# A helical minibinder against an isochorismatase-like protein

The target is an isochorismatase-like domain-containing protein from Acetoanaerobium: MKKILLVVDFQKDFVDGTLGFEKAVALDIKIAQRLKKAKEDNEIILFTMDTHQPNYLETQEGKNLPVEHCIEESEGWKLYGETGKVIENPIYIKKPTFGGLGLIEILCPYSDEETEIEICGVVTNMCVISNAVICKAVLPEALITINSQLCASFDDNLHDEAIHVMESMQMKII

The starting binder has 63 residues: GRSRNLSPEERAERERQDEEYRKRMRELARQLKEARARGDPDAQRRIRRLIHEIYMAGMRRNR

Modelled complex:
Amino acid sequence: MKKILLVVDFQKDFVDGTLGFEKAVALDIKIAQRLKKAKEDNEIILFTMDTHQPNYLETQEGKNLPVEHCIEESEGWKLYGETGKVIENPIYIKKPTFGGLGLIEILCPYSDEETEIEICGVVTNMCVISNAVICKAVLPEALITINSQLCASFDDNLHDEAIHVMESMQMKII
Amino acid sequence: GRSRNLSPEERAERERQDEEYRKRMRELARQLKEARARGDPDAQRRIRRLIHEIYMAGMRRNR
Repeated sequence: MKKILLVVDFQKDFVDGTLGFEKAVALDIKIAQRLKKAKEDNEIILFTMDTHQPNYLETQEGKNLPVEHCIEESEGWKLYGETGKVIENPIYIKKPTFGGLGLIEILCPYSDEETEIEICGVVTNMCVISNAVICKAVLPEALITINSQLCASFDDNLHDEAIHVMESMQMKII
Repeated sequence: GRSRNLSPEERAERERQDEEYRKRMRELARQLKEARARGDPDAQRRIRRLIHEIYMAGMRRNR
């Protein structure tokens, strides 16, 4: 059994930076604790990282959300808080949009293995669900678990709706 | 493709709304930068909340 913990976009700009929100701040200690357990248990730990270049405002996403954030190597791009201190050499999956295509290459080797993927992070109805769908598509036989207590959105209703949608796609909700 | 089935008048109105939306969002981003520079956490929280709300309202208009 291979156990993978995927932490989605828990970066300063999504927590207490330019696009931050209070519920994301409240997750830091809890995600850090989950990471410490994953490290102790020798789980595979992956981080998706929303990653933009200085031309962000000229991109399709930048035209729809004209607020610069997560510019590569900026303070806002870095993993937030206590969560960011747990893993010394984190495996990053950098992505310029909601879903991280880099997950395909990293996860494909587990196609013939009994695999569990636990997913947490922000934002539940945006980057979390996008990467959960990619994980399910790459590893259709894997157990995908959404740790809903370690996910958050700036919109509580959209958080709940996203959880229900993921559950309807045969993902386990904890 | 969002203007594919729109009349010229409807397309012009959609473009005006999109321009107004982007102008409003850029102004909020500017105000957030100023609030951060002066160390005003209450203003920062209020502006971030507005950015999220206006973003979601804007995305609903695209349907």

The site consists largely of loops. Two binder helices reach the target segments around Thr18 and Pro66, and helix 2 also meets a hydrophobic patch at target Phe154 and Leu158. All structures and outcomes here come from computational prediction and assessment of the interface, not from measurement.

Each variant is compared with the baseline, the best design so far.

## Contacts with the target backbone

Y21W/R22Q changes helix 1, where Tyr21 and Arg22 hydrogen-bond to the backbone of target Asn64 and Lys63, respectively. Following these replacements, the complex shows impaired predicted binding. Gln22 keeps its bond, but Trp21 lies against target Asn64 and Pro66 without one, and binder Met59 leaves Asn64. These losses may matter, although neither replacement is tested alone.

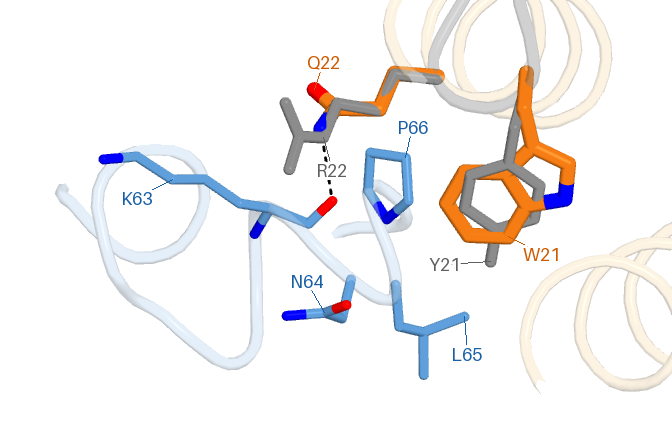
Y21W/R22Q beside target Lys63 to Pro66, with old side chains gray, new ones orange and target residues blue. These views use one predicted model apiece and draw its polar contacts as dashes; some don't hold up in repeat predictions, and the text doesn't count them.

H52F replaces a helix 2 histidine that hydrogen-bonds to the backbone of target Leu19 and Gly20 and touches Leu19 and Phe154. The modelled complex is less stable. Phe52 retains the hydrophobic contacts, while binder Arg48 loses target Thr18 and binder Met56 loses target Leu158. The likely cost lies in the hydrogen bonds, which a ring without nitrogens cannot supply.

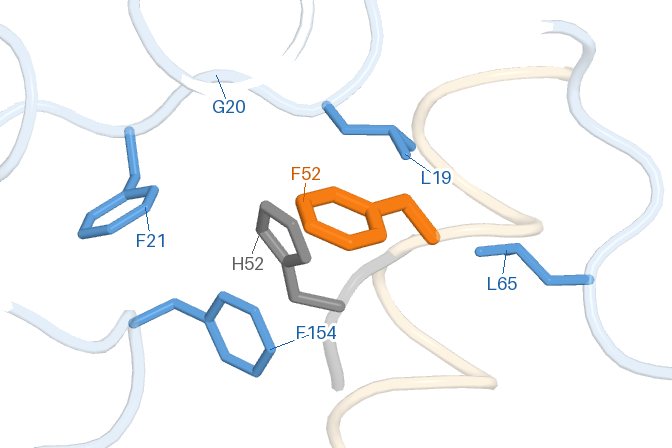
H52F with target Leu19, Gly20 and Phe154.

## Packing around Pro66, Val67 and Thr18

R26K alters a helix 1 arginine resting on target Pro66. This variant is predicted to bind about as tightly as the baseline. Lys26 rests on the same proline, suggesting that either long side chain serves.

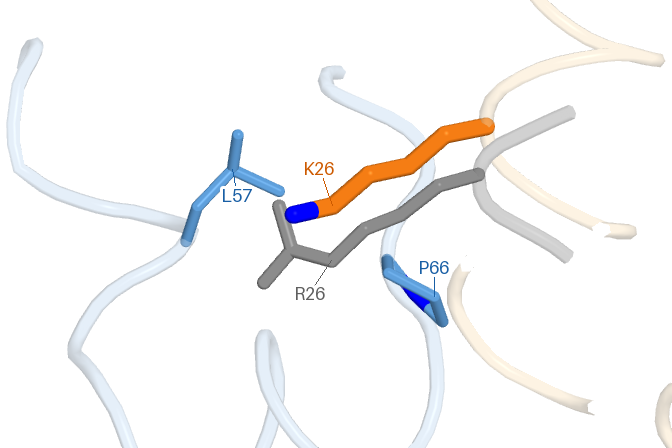
R26K with target Leu57 and Pro66.

I51E puts glutamate in helix 2 where isoleucine touches target Val67. It would seem to leave predicted affinity far lower. The binder can no longer be placed reliably, so there are no new contacts to examine. Burying a carboxylate against a nonpolar surface is a plausible cause.

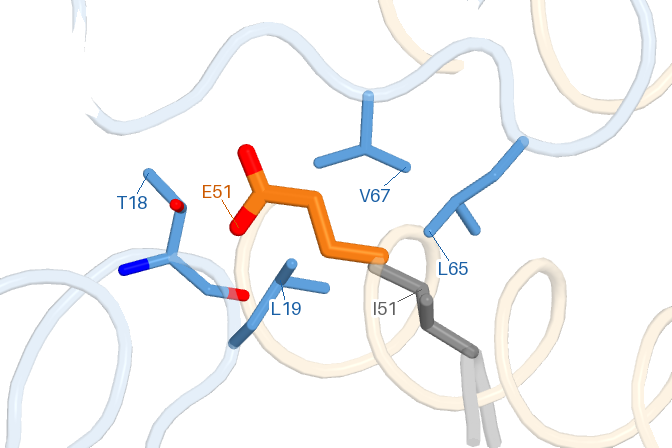
I51E with target Thr18, Leu19, Leu65 and Val67.

L32V shortens a helix 1 side chain that lies against target Thr18. Its computed effect on binding is positive, and Val32 enters the baseline. The valine only grazes Thr18. Binder Tyr21 and Tyr55 gain contact with target Pro66 and Asn64, respectively, while binder Ile51 leaves target Val67. The helices may settle differently, since the local contact does not explain the gain.

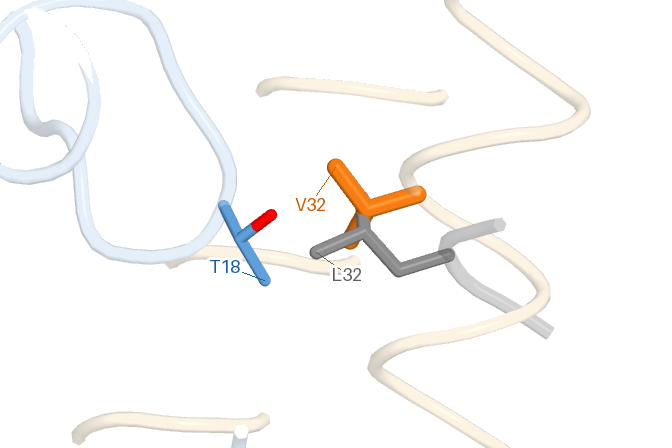
L32V beside target Thr18.

## Polar flanks and the Phe154 patch

R45Y/R48Q changes two helix 2 arginines. Arg45 forms a salt bridge with target Glu22, while Arg48 bonds to the backbone of target Asp16 and Gly20 and touches Thr18. Following the replacements, predicted binding is essentially unchanged, and the baseline stays. Tyr45 touches Glu22 without the charge pairing, and Gln48 bonds to the backbone of target Asp16 and Gly17. Binder Arg36 gains a bond to the Asp16 backbone, and binder Val32 and Lys33 meet Thr18. Gains and losses may cancel.

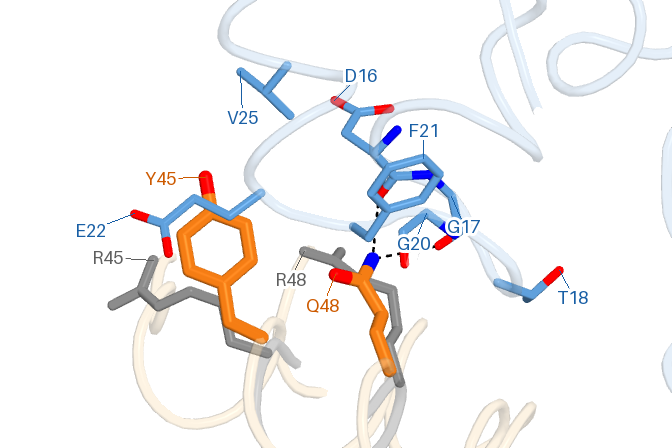
R45Y/R48Q with target Asp16, Gly17, Gly20 and Glu22.

R22K/M56Y involves both helices. Arg22 now lies along target Lys63 and Pro66 as well as bonding to the Lys63 backbone, and Met56 touches target Phe154 and Leu158. The resulting complex is predicted to be less stable. Both new residues keep their packing partners, but the hydrogen bond disappears and binder Tyr55 leaves target Asn64. Lysine may miss a bond that arginine can reach, though the bulkier Tyr56 could also be responsible.

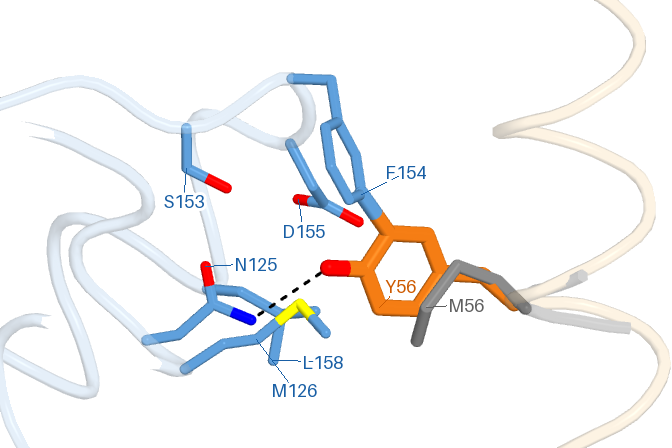
M56Y with target Met126, Phe154, Asp155 and Leu158.

R22E/K33E reverses two helix 1 charges, at the arginine bonded to target Lys63 and at a lysine that brushes target Thr18. This variant is expected to bind far less tightly than the baseline. The binder sits differently, and neither glutamate holds a lasting contact. Glutamate cannot donate a hydrogen bond to a backbone carbonyl, which may contribute, but the two effects cannot be separated.

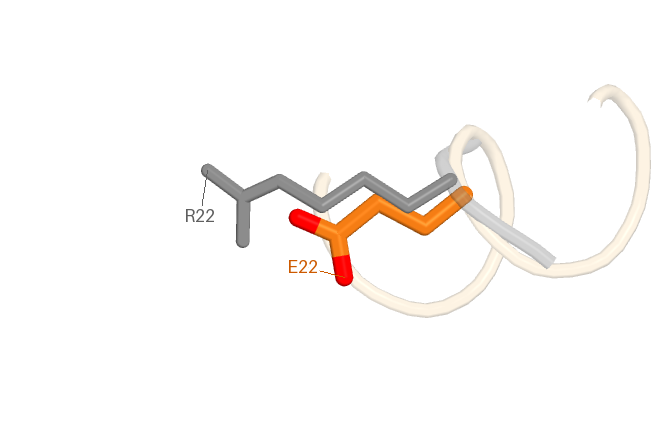
R22E, with the baseline binder superimposed on the variant's pose.

R36M/Y55F replaces Arg36, which skims target Asp16 to Thr18 from helix 1, and Tyr55, which contacts target Asn64 and Leu65 from helix 2. The pair seems to leave predicted affinity about where it was. Met36 touches target Gly17, and Phe55 keeps Leu65 while trading Asn64 for target Phe154. Binder Val32 and Lys33 meet Thr18, and Lys33 forms a salt bridge with target Glu68. The tyrosine hydroxyl appears dispensable in this combination.

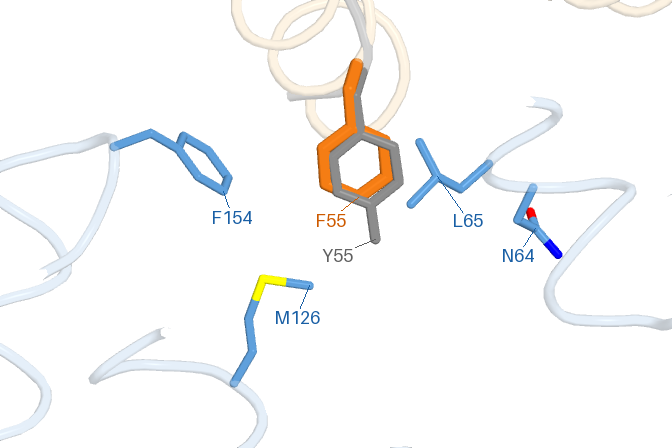
Y55F with target Asn64, Leu65, Met126 and Phe154.

## Around Asp16, Glu22 and Asn64

R36K/R45H changes the same loosely engaged Arg36, along with the arginine paired with target Glu22. The predicted effect on binding is neutral. Lys36 forms a salt bridge with target Asp16, His45 touches Glu22 without one, and binder Val32 and Lys33 again meet target Thr18. One charge pair may compensate for the other.

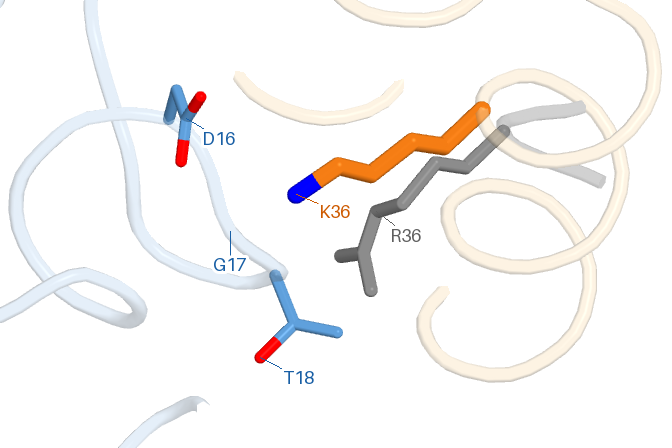
R36K with target Asp16, Gly17 and Thr18.

R48Q/G58F replaces the arginine bonded to the backbone of target Asp16 and Gly20, and a helix 2 glycine with no persistent target contact. Following these replacements, the complex shows improved predicted binding, and both join Val32 in the baseline. Gln48 bonds to the backbone of target Asp16 and Gly17, while Phe58 reaches target Asn64. Binder Arg36 bonds to the Asp16 backbone, and binder Val32 and Lys33 settle against target Thr18. Added aromatic surface may complement the rearranged hydrogen bonds, but neither replacement is tested alone.

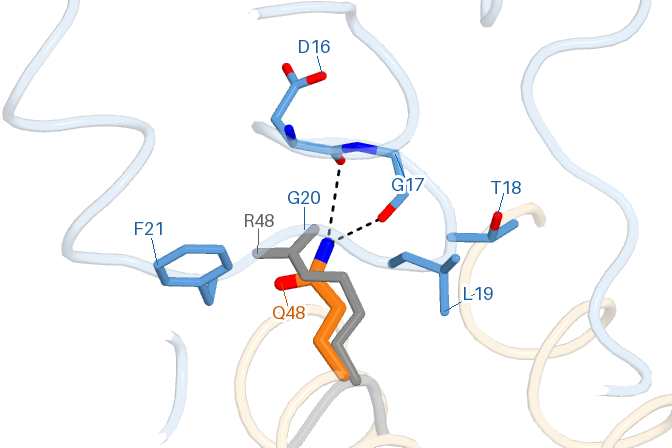
R48Q beside target residues Asp16 to Phe21.

R36K/M56K introduces two lysines. In this baseline, Arg36 holds target Asp16 through a backbone bond and a salt bridge, and Met56 touches target Phe154. The modelled complex is about equally stable, and neither lysine is kept. Lys36 retains the salt bridge but not the backbone bond. Lys56 lies on Phe154 and pairs with target Asp155, so its hydrocarbon stem probably stands in for methionine.

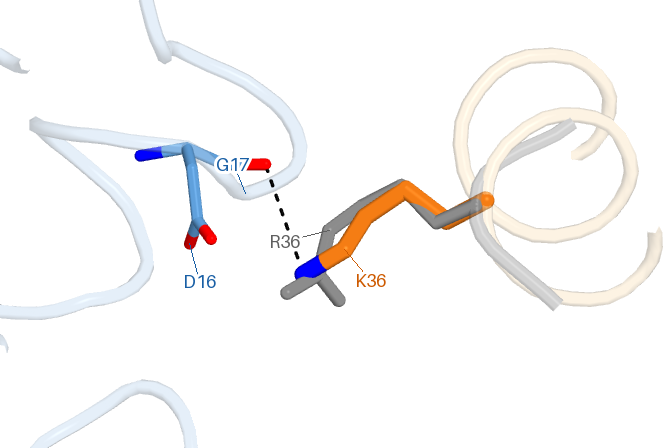
R36K with target Asp16 and Gly17.

R45Y, now alone, replaces the arginine paired with target Glu22. This variant is predicted to bind about as tightly as the baseline. Tyr45 still touches Glu22, suggesting that the salt bridge adds little beyond the contact itself.

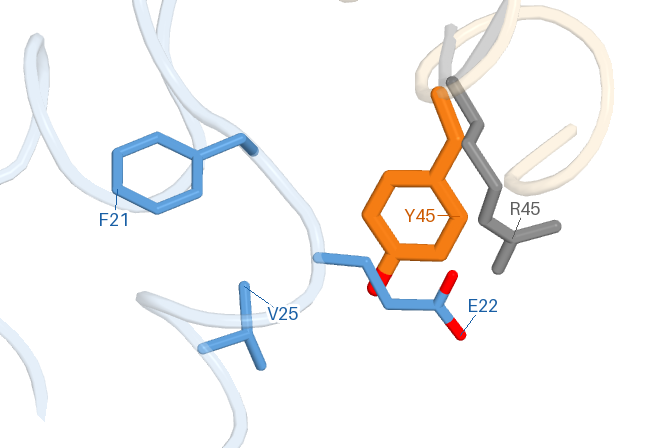
R45Y with target Phe21, Glu22 and Val25.

E20A/R45Y repeats that replacement opposite target Glu22 and removes a helix 1 glutamate that has no regular target partner. It would seem to leave computed affinity where it was. Ala20 also stays clear of the target and Tyr45 behaves as before, consistent with binder position 20 lying outside the interface.

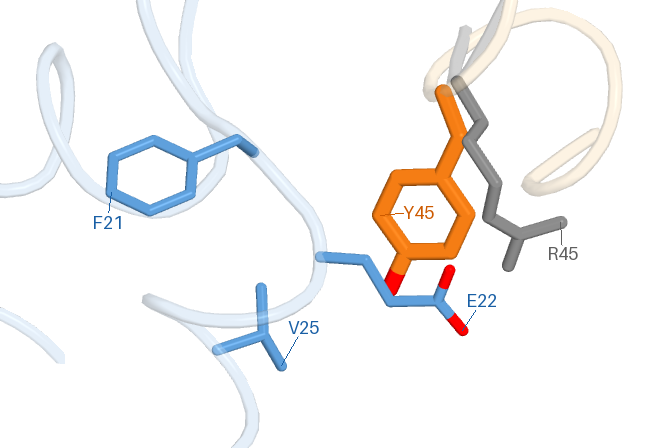
R45Y in the double variant, beside target Phe21, Glu22 and Val25.

## Leu65 and the segment from Asp16 to Glu22

Y55V puts a small branched side chain where tyrosine lies against target Asn64 and Leu65. The predicted effect on binding is strongly negative, and no dependable bound arrangement emerges. Since phenylalanine is tolerated in R36M/Y55F, valine probably lacks the reach and surface of an aromatic ring.

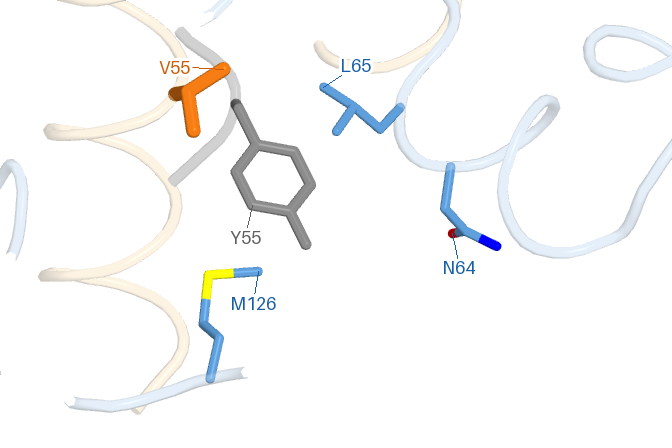
Y55V with target Asn64, Leu65 and Met126.

V32H replaces the valine now resting on target Thr18. Following this replacement, the complex shows essentially unchanged predicted binding. His32 touches target Gly17 as well as Thr18, while binder Lys33 loses Thr18 and binder Arg36 loses its packing against target Asp16 and Gly17. The exchange may balance out, and it argues against small size alone explaining valine's advantage over leucine.

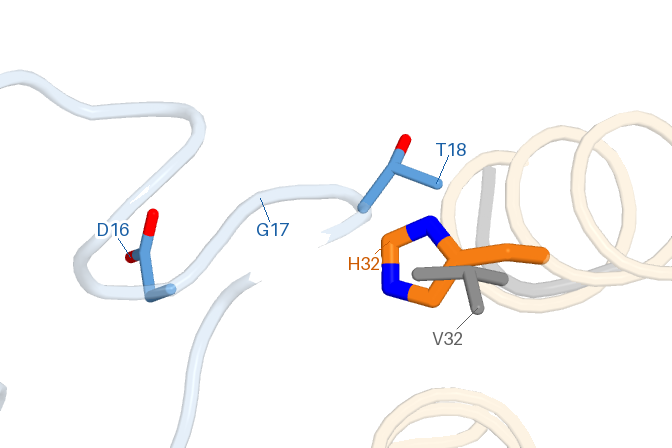
V32H with target Asp16, Gly17 and Thr18.

R36K/R45Y changes the arginines paired with target Asp16 and Glu22. The complex is predicted to be about equally stable, so the baseline stands. Lys36 keeps both the backbone bond and the salt bridge to Asp16, and Tyr45 touches Glu22. The substitutes apparently preserve what matters at both positions.

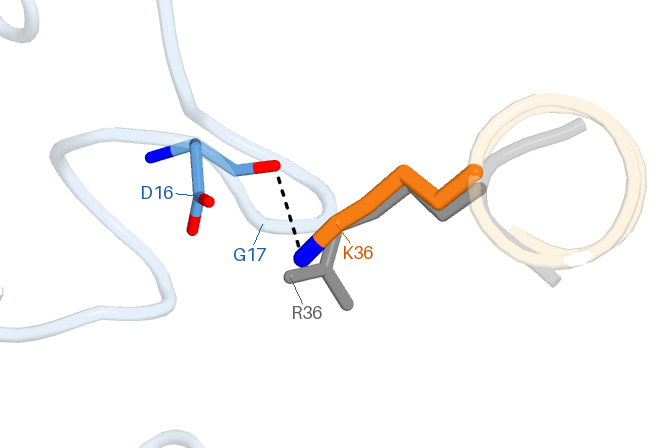
R36K beside target Asp16 and Gly17.

## The interface as a whole

The best design, L32V/R48Q/G58F, is predicted to bind far better than the starting binder: GRSRNLSPEERAERERQDEEYRKRMRELARQVKEARARGDPDAQRRIQRLIHEIYMAFMRRNR

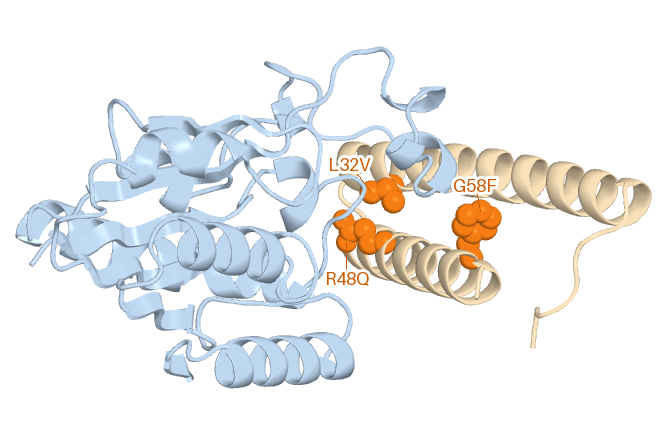
The final complex, with the target pale blue, the binder pale orange and side chains that differ from the start as orange spheres.

The predictions favor a helix 2 with a nonpolar residue at 51, histidine at 52 to bond with the backbone of target Leu19 and Gly20, and an aromatic ring at 55 against target Leu65. They also favor Gln48 and Phe58 together, facing the target's Asp16–Gly17 backbone and Asn64, respectively. On helix 1, they prefer valine to leucine at 32, with histidine comparable to valine. Tyr21 and Arg22, both bonded to the target backbone, appear worth keeping, although that evidence comes only from paired replacements.

Binder positions 20, 26, 36 and 45 accept the alternatives tried, and 56 accepts lysine alongside R36K. The predictions disfavor a carboxylate at 51, a ring unable to hydrogen-bond at 52, a small side chain at 55, and the combined charge reversal at 22 and 33.